Side-chain substitutions in a minibinder against a bacterial YCII-related protein

Target, a YCII-related domain-containing protein: MRFMIQVRATATSERGDPPGPEYAELFEQMGAFHEEMARAGVLLDGAGLRPSRDGWRQRYHADGRMERIDGPFAEAKELIAGYTLIQVRSVEEAQAWASRFPKPFVGIDCEIEVRRLYEEADFGPGGDMEIQRA

Starting binder, 64 residues: MSEREKFREVFQILIYLRILLNFLAYFYYMSKRSGGDSESFRRVRRYVNRKKERYYSYLYRLLR

Folding the sequences together gives this model.
């Protein structure tokens, strides 16, 4: 099973505020956590994202029109500031890793969202989304 | 250690180091841009350098 741990954007990350000295410890905590995931063989990928002012949306209209909408985007809580992708054996294992994810910002409210990826096996025999013959 | 186990371990370490290096570059850029705390940057750089040295040495021995 694969899960994406998404770090929600904040006003801090969207402004691109410089990290204060308290972020050195957070960096080390985050480094140690990712090191632990790598040693356990569960780490597939991870990155921080630039603020939305450096990005864009491609919008597809029902009538077939397309448009590009350049950032920034106002709703930080609808954006991500980073992600970590993991490979685990169960939902319980993913929950255990996520519960130990360091708080990703210092001194402000923040959030991670954990989402499960589709796998081919989910639709096959014994999967929880198994396709059965009518 | 099997070859598949070696490749998996190498892959995990390289992903981890790439993540650290990207975060260090971000920390450096933001510190320089703001006139930020050079002591905090040097602390983080030392941390990353220790991990690089440890794991590059390990990878060299693993893959020889």
């Amino acid at each position: 099973m694969r899960f994406m741990i998404q770090v929600r954007a904040t006003a801090t990350s969207e402004r691109g505020d410089p990290p204060g000295p308290e972020y050195a410890e957070l960096f080390e905590q985050m480094g140690a956590f990712h090191e632990e995931m790598a040693r356990a063989g569960v780490l597939l990928d991870g990155a921080g994202l630039r603020p939305s002012r450096d990005g864009w949306r491609q919008r597809y209209h029902a009538d077939g029109r397309m448009e590009r909408i350049d950032g920034p985007f106002a709703e930080a809580k609808e954006l991500i500031a980073g992600y970590t992708l993991i490979q685990v054996r169960s939902v319980e294992e993913a929950q255990a890793w996520a519960s130990r994810f360091p708080k990703p910002f210092v001194g402000i409210d923040c959030e991670i969202e954990v989402r499960r990826l589709y796998e081919e096996a989910d639709f096959g025999p014994g999967g929880d989304m198994e396709i059965q013959r009518a | 250690m099997s070859e598949r186990e070696k490749f998996r371990e190498v892959f995990q370490i390289l992903i981890y180091l790439r993540i650290l290096l990207n975060f260090l570059a971000y920390f450096y850029y933001m510190s320089k841009r703001s006139g930020g705390d050079s002591e905090s940057f040097r602390r983080v750089r030392r941390y990353v350098n220790r991990k690089k040295e440890r794991y590059y040495s390990y990878l060299y021995r693993l893959l020889r």

All structures and binding outcomes described here were computed, and none was measured.

The site comprised a target loop (Gly16 to Pro19), a helical stretch (Pro21 to Arg39), and a loop and strand (Gly41 to Gly46). Helix 1 of the binder lay across all three, while helix 2 ran alongside the target's helical stretch. Binder Leu20, Phe23, Val44, Tyr47 and Val48 surrounded target Phe27, and basic binder residues paired with target Glu28, Glu35 and Asp45. Each variant was made from, and compared with, the best design so far, called the reference. Substitutions always refer to the binder.

1. The Phe11Leu + Tyr16Ser + Phe23Leu + Leu24Glu variant was predicted to bind far less tightly than the reference, the starting design. No reliable complex emerged, so only the old contacts offered clues. In helix 1, Tyr16 had rested against target His34 and Glu35, and Phe23 against target Phe27; Leu24 had grazed that same ring, and Phe11 had no consistent partner. Removing two contacting rings while placing a charge near a hydrophobic patch may have been costly, but the effects could not be separated.

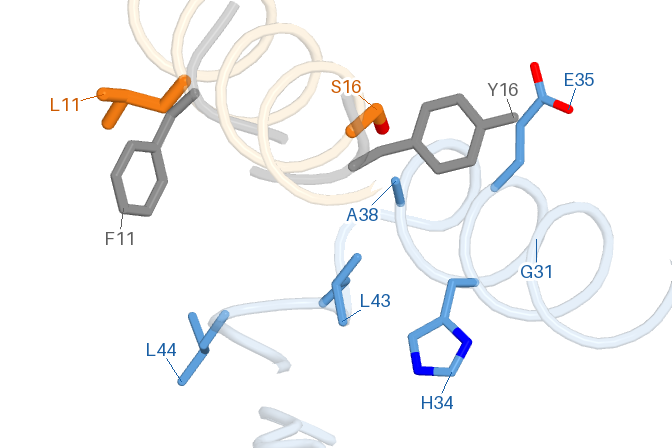
Tyr16Ser and Phe11Leu, with old side chains in gray, new ones in orange, and target residues including His34, Glu35 and Leu43 in blue. Throughout, dashed lines are the polar contacts of just the one model drawn; a bond that most other predictions lack is treated as absent in the text.

2. Phe11Tyr + Ile15Lys + Phe23Ile + Tyr55His greatly weakened predicted affinity. The binder could not be placed with confidence. Ile15 in helix 1 had covered target Leu43 and Leu44, a nonpolar surface ill suited to a charged lysine. The set also removed the Phe23 ring from beside target Phe27 and shortened Tyr55 in helix 2, which had hydrogen-bonded to target Glu35. Any of these could have contributed.

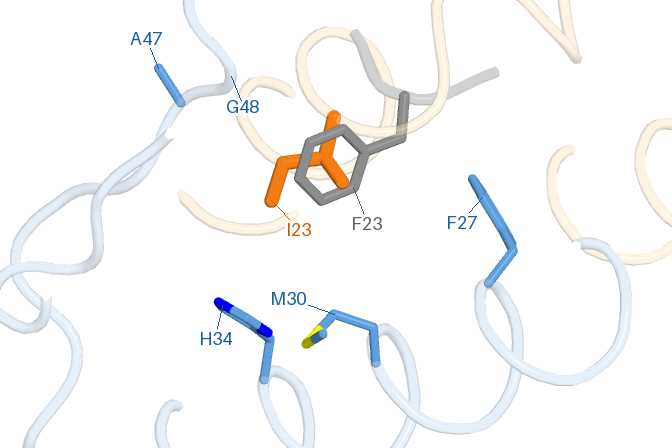
Phe23Ile near target Phe27, Met30 and His34, with the variant overlaid on the earlier design's pose.

3. With Gln12Glu + Arg43Lys + Val44Leu + Arg54Ala, the computed verdict on binding was much worse. The binding mode became uncertain. Gln12 in helix 1 had touched target Ala38, Gly41 and Leu43 and hydrogen-bonded to the Leu43 backbone. In helix 2, Arg43 and Arg54 had formed salt bridges with target Glu28 and Glu35, respectively, and Val44 had fitted against target Ala24 and Phe27. Losing positive charge opposite an acidic helix, or crowding the site with leucine, was a plausible cause.

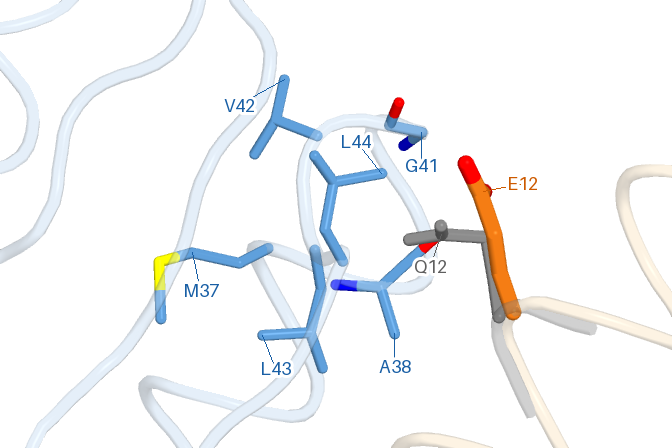
Gln12Glu beside target Ala38, Gly41 and Leu43.

4. With Arg42Glu applied, binding was expected to be roughly maintained. Neither side chain at this helix 2 position made lasting contact with the target, which probably explained why even a charge reversal was tolerated. The reference was retained.

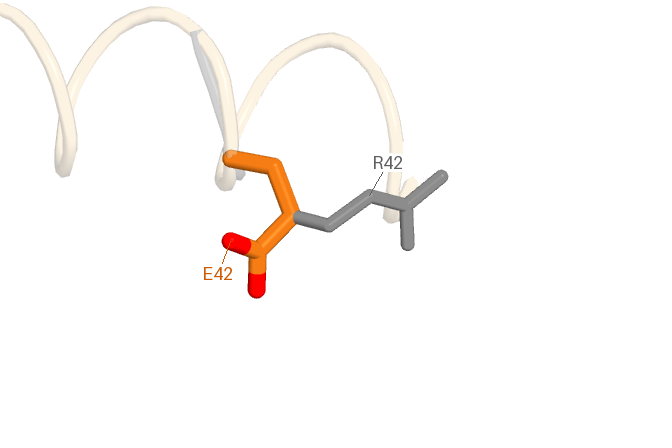
Arg42Glu, with no target residue near enough to be drawn.

5. In the Glu53Arg variant, predicted recognition of the target about equalled that of the reference. This helix 2 position was also out of contact before and after. Elsewhere, binder Arg43 reached target Glu25 and binder Ile19 lost touch with target His34. The added positive charge brought no evident benefit and was not kept.

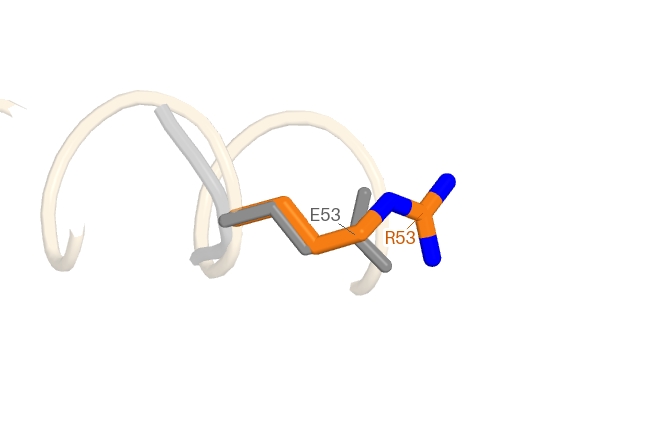
Glu53Arg, with no target residue within drawing range.

6. Taken together, Tyr26Asn + Phe27Glu + Val44Thr + Tyr47His gave a variant modelled to bind far less tightly. No dependable structure of the complex was obtained. Binder Phe27 in helix 1 had nestled against target Pro19, Tyr23 and Ala24, while Tyr26 only brushed target Asp17. In helix 2, Val44 and Tyr47 had flanked target Phe27, with Tyr47 also hydrogen-bonding to the backbone of target Glu28 and Ala32. Making this largely nonpolar cluster more polar probably undermined it.

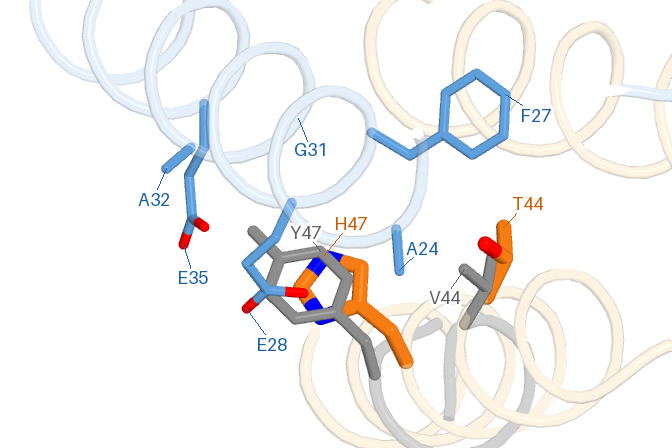
Tyr47His and Val44Thr near target Ala24, Phe27, Glu28 and Ala32.

7. Gln12Ile + Leu20Arg + Ser34Met + Tyr47Leu sharply lowered the computed affinity. The new contacts could not be established. Isoleucine and leucine could not reproduce the side-chain hydrogen bonds of Gln12 and Tyr47, and arginine put a charge where Leu20 in helix 1 had met target Phe27. Ser34, further along that helix, had touched target Pro18. No single substitution could be held responsible.

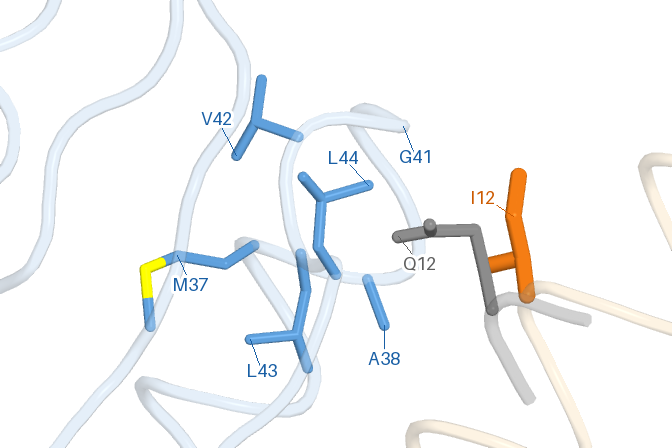
Gln12Ile next to target Ala38, Gly41 and Leu43.

8. For Leu20Ala + Ser40Glu + Arg43Leu + Lys51Leu, predicted binding worsened greatly. The model settled on no trustworthy arrangement. Alanine offered target Phe27 less surface than Leu20 had, and the two new leucines in helix 2 could not form the salt bridges from Arg43 to target Glu28 and from Lys51 to target Glu35. Ser40 had lightly touched target Pro21 and Ala24, so glutamate there may have added repulsion near the acidic helix.

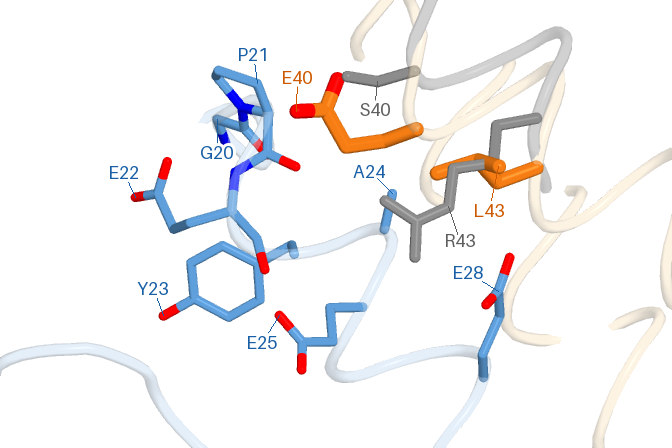
Ser40Glu and Arg43Leu near target Pro21, Ala24, Glu25 and Glu28, with the variant superposed on the earlier design's pose.

9. With Tyr58Arg applied, binding was predicted to be enhanced, and this variant became the reference. Neither residue at this helix 2 position held a steady contact with the target. Elsewhere, binder Arg8 gained a hydrogen bond to the backbone of target Gly41, binder Tyr26 met target Pro19, and binder Arg43 met target Glu25. Binder Ile19, Met30 and Ser34 lost contact with target His34, Gly16 and Pro18, respectively. These shifts did not clearly explain the gain, and charge alone seemed insufficient, since Glu53Arg had been neutral in effect.

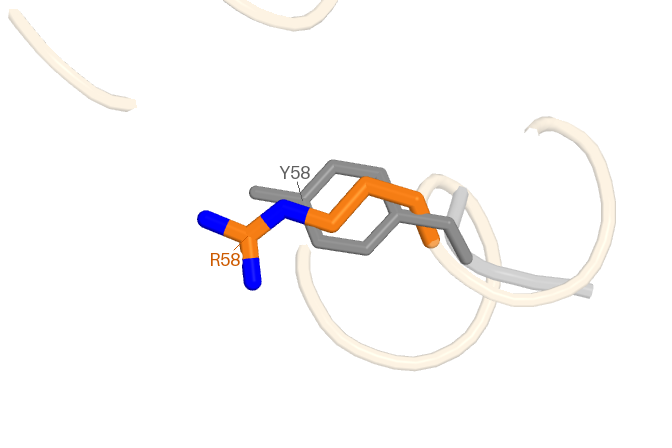
Tyr58Arg, with no target residue close enough to appear.

10. In the Ile19Phe variant, predicted recognition was far poorer than in the reference. Ile19 in helix 1 had sat against target Leu43 and Gly46; phenylalanine kept Gly46 but exchanged Leu43 for His34. Binder Arg8 and Gln12 lost their hydrogen bonds to the target backbone at Gly41, Val42 and Leu43. New contacts from binder Tyr16 to the target Gly31 backbone and from binder Phe23 to target Met30 did not compensate. The larger ring probably pushed helix 1 away from the target's loop and strand.

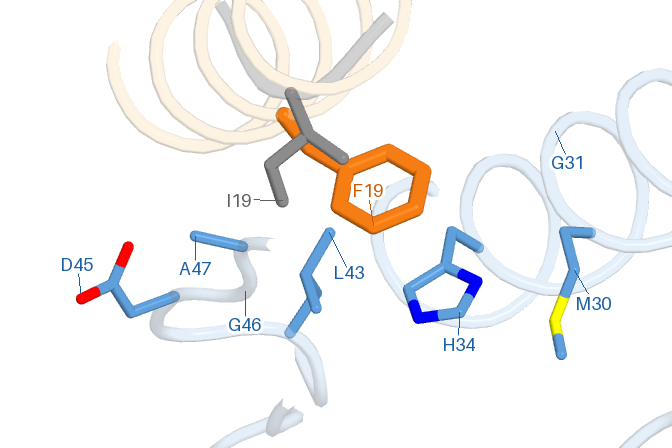
Ile19Phe among target His34, Leu43 and Gly46.

11. The Gln12Arg + Phe23His + Leu24Phe + Ser34Gln variant was predicted to bind more tightly, and all four helix 1 substitutions joined Tyr58Arg in the new reference. Phe24 made real contact with target Phe27, which leucine had only skimmed, and His23 stayed against the same ring while losing target Gly48. Gln34 reached target Pro18. Arg12 kept only target Gly41, giving up the backbone hydrogen bonds of Gln12. Among other shifts, binder Ile19 gained target His34 and Asp45, and binder Arg8 lost its hydrogen bond. Fuller enclosure of target Phe27 may have helped, but no substitution was tested alone.

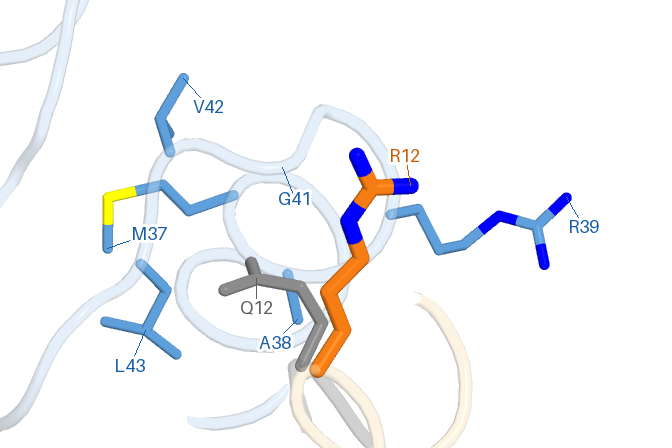
Gln12Arg near target Ala38, Arg39, Gly41 and Leu43.

12. Tyr16Pro + Ile19Val + Phe27Gln + Met30Val severely weakened predicted affinity. No convincing bound structure resulted. Proline lacks a backbone amide hydrogen and may have distorted helix 1. The other substitutions shrank Ile19 against the target strand, removed the binder ring that met target Pro19, Tyr23, Ala24 and Phe27, and shortened Met30 beside target Pro18. Both helix geometry and packing may therefore have suffered.

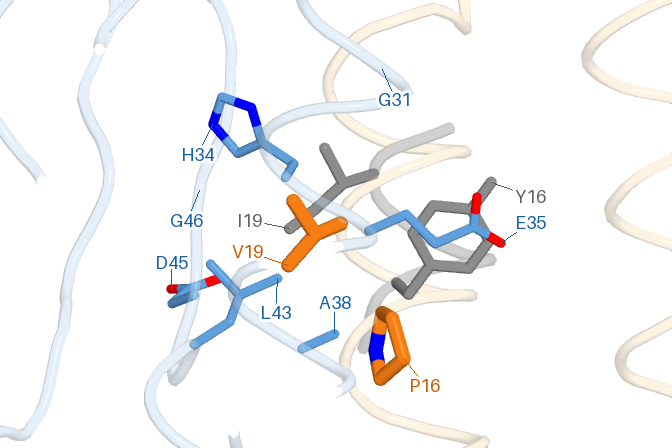
Ile19Val and Tyr16Pro facing target His34, Glu35, Leu43 and Gly46.

13. For Tyr16His + Gln34Tyr + Val48Leu + Arg54Tyr, the computed binding verdict was far worse. The binder's placement was unreliable. Histidine offered a smaller, more polar ring to target His34 and Glu35, and tyrosine at position 54 could not form the salt bridge to Glu35. Bulkier residues also replaced Gln34 at target Pro18 and Val48 of helix 2 at target Phe27. Lost attraction and crowding were both possible.

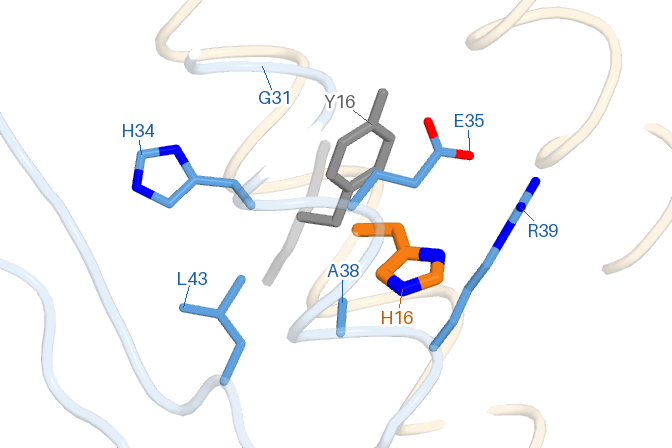
Tyr16His beside target Gly31, His34 and Glu35.

14. With Tyr26Gln applied, predicted binding was approximately maintained. In the reference, Tyr26 of helix 1 hydrogen-bonded to the backbone of target Asp17 and leaned on target Pro19; glutamine merely grazed target Gly48. Binder Phe27, Met30 and Ser40 also lost contact with target Ala24, Pro18 and Pro21, respectively. These contacts at the edge of the site apparently contributed little. The reference kept Tyr26.

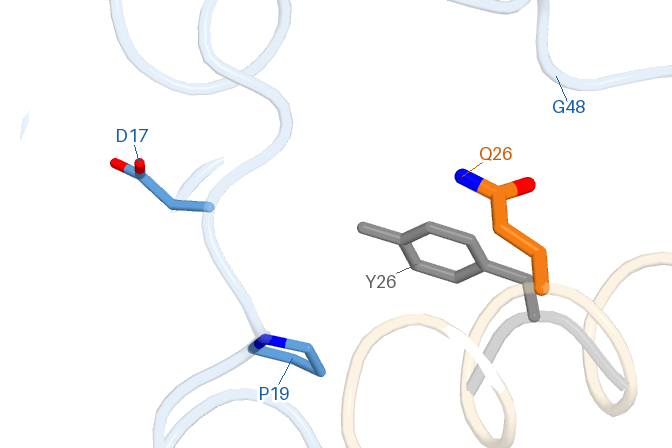
Tyr26Gln with target Asp17, Pro19 and Gly48.

15. In the Tyr16Phe variant, modelled recognition was on a par with the reference. Phenylalanine lay against target His34 and Glu35 just as tyrosine had, suggesting that the ring supplied the contact and the hydroxyl was dispensable. The substitution was not carried forward.

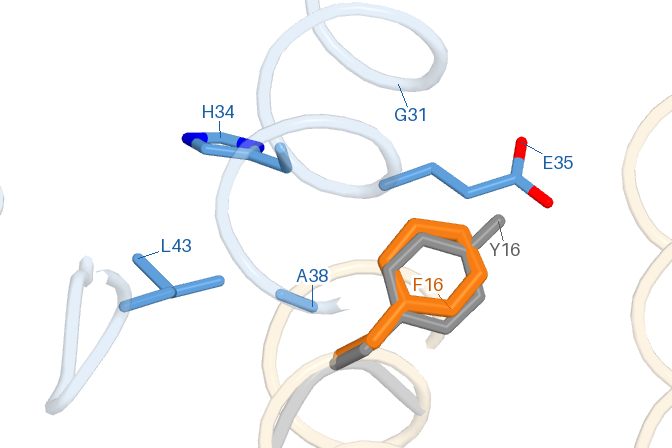
Tyr16Phe alongside target His34, Glu35 and Ala38.

16. The Arg12Asn + Arg18Ile + Tyr47Thr + Tyr55Gln variant was expected to bind far less tightly than the reference. Its complex could not be modelled reliably. Helix 1 lost the Arg12 side chain at target Gly41 and the charge with which Arg18 had paired with target Asp45. Threonine was probably too short to replace Tyr47, which had spanned target Phe27, Glu28 and Gly31 and hydrogen-bonded to the Ala32 backbone. The Tyr55 ring at target Glu35 was removed too, so the cause remained unresolved.

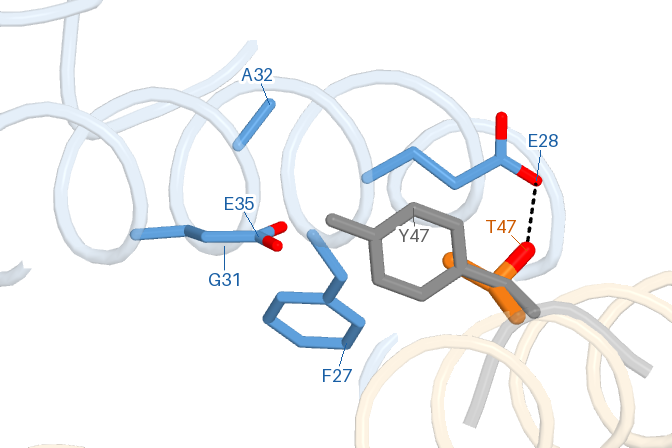
Tyr47Thr opposite target Phe27, Glu28, Gly31 and Ala32.

17. Lys51Val weakened predicted affinity. Lys51 in helix 2 had lain along target Glu35 and formed a salt bridge with it, whereas the short, uncharged valine made no lasting target contact. A new hydrogen bond from binder Tyr16 to the target Gly31 backbone did not offset the loss. This isolated substitution suggested that lysine's reach and charge were useful here.

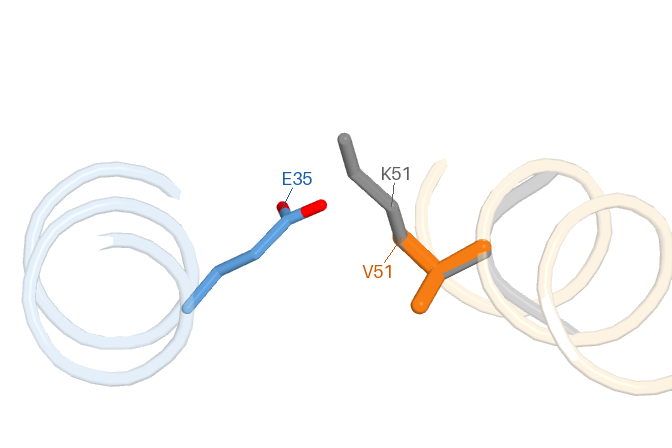
Lys51Val across from target Glu35.

18. With Leu20Phe + Gln34Asp + Ser40Thr + Lys51Phe, the predicted verdict was much worse. No well-defined complex was found. The salt bridge from Lys51 to target Glu35 was again impossible, and phenylalanine at position 20 may have crowded target Phe27. Aspartate replaced Gln34 beside target Pro18, potentially near the like charge of target Asp17, and threonine added bulk at target Pro21. Their separate contributions were unknown.

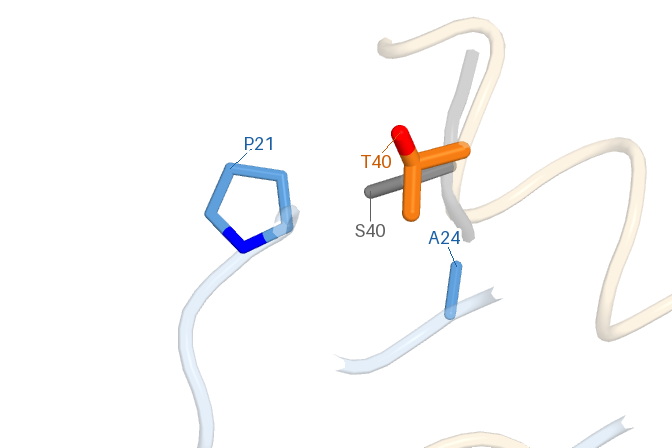
Ser40Thr next to target Pro21 and Ala24.

19. With Arg18Lys applied, binding was predicted to be essentially maintained. Lysine preserved the salt bridge from helix 1 to target Asp45, so either long, basic side chain appeared adequate. The reference kept Arg18.

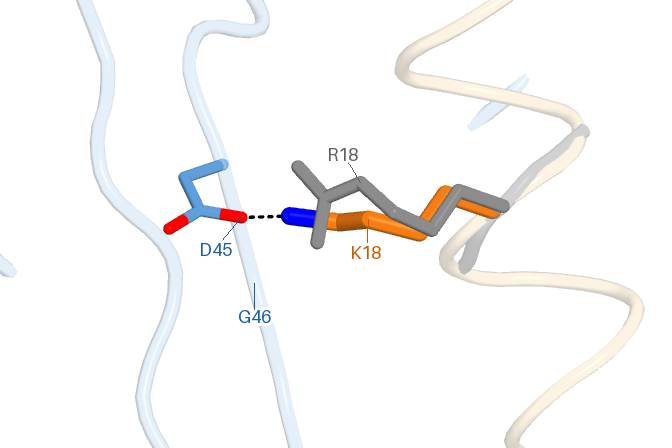
Arg18Lys near target Asp45 and Gly46.

The best design overall was variant 11, carrying Gln12Arg + Phe23His + Leu24Phe + Ser34Gln + Tyr58Arg. It was predicted to bind far better than the starting design, and its interface was modelled with confidence.

Final binder: MSEREKFREVFRILIYLRILLNHFAYFYYMSKRQGGDSESFRRVRRYVNRKKERYYSRLYRLLR

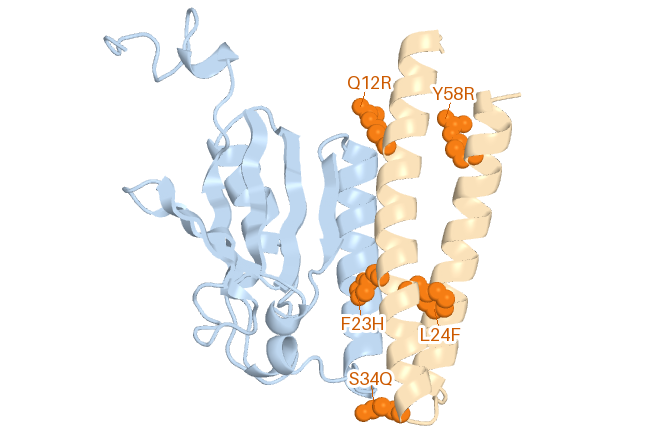
The whole final complex, with the target in pale blue, the binder in pale orange, and side chains that differ from the start as orange spheres.

The predictions favored a binder that enclosed target Phe27 with nonpolar and aromatic side chains. Binder Leu20, His23, Phe24, Phe27, Val44, Tyr47 and Val48 formed this enclosure, with Tyr47 also hydrogen-bonding to the target backbone. Against the target strand, they favored aliphatic residues, Ile15 and Ile19, and at position 16 either tyrosine or phenylalanine served against target His34 and Glu35. The preferences at positions 15, 20, 23, 24, 27, 44, 47 and 48 rested only on contacts and combined substitutions.

Around this core, the predictions favored long, basic side chains opposite the target's acids: Lys51 for Glu35 and arginine or lysine at position 18 for Asp45. Less direct evidence supported Arg43 for target Glu28, and Arg54 and Tyr55 for target Glu35. Arg58 helped for reasons the contacts left unclear, while positions 26, 42 and 53 each tolerated the single substitution tested alone. The clearest changes to avoid were a bulky ring at position 19 and a short, nonpolar residue at position 51. Sets that put charge into the nonpolar core or removed several established rings and salt bridges at once were also consistently disfavored.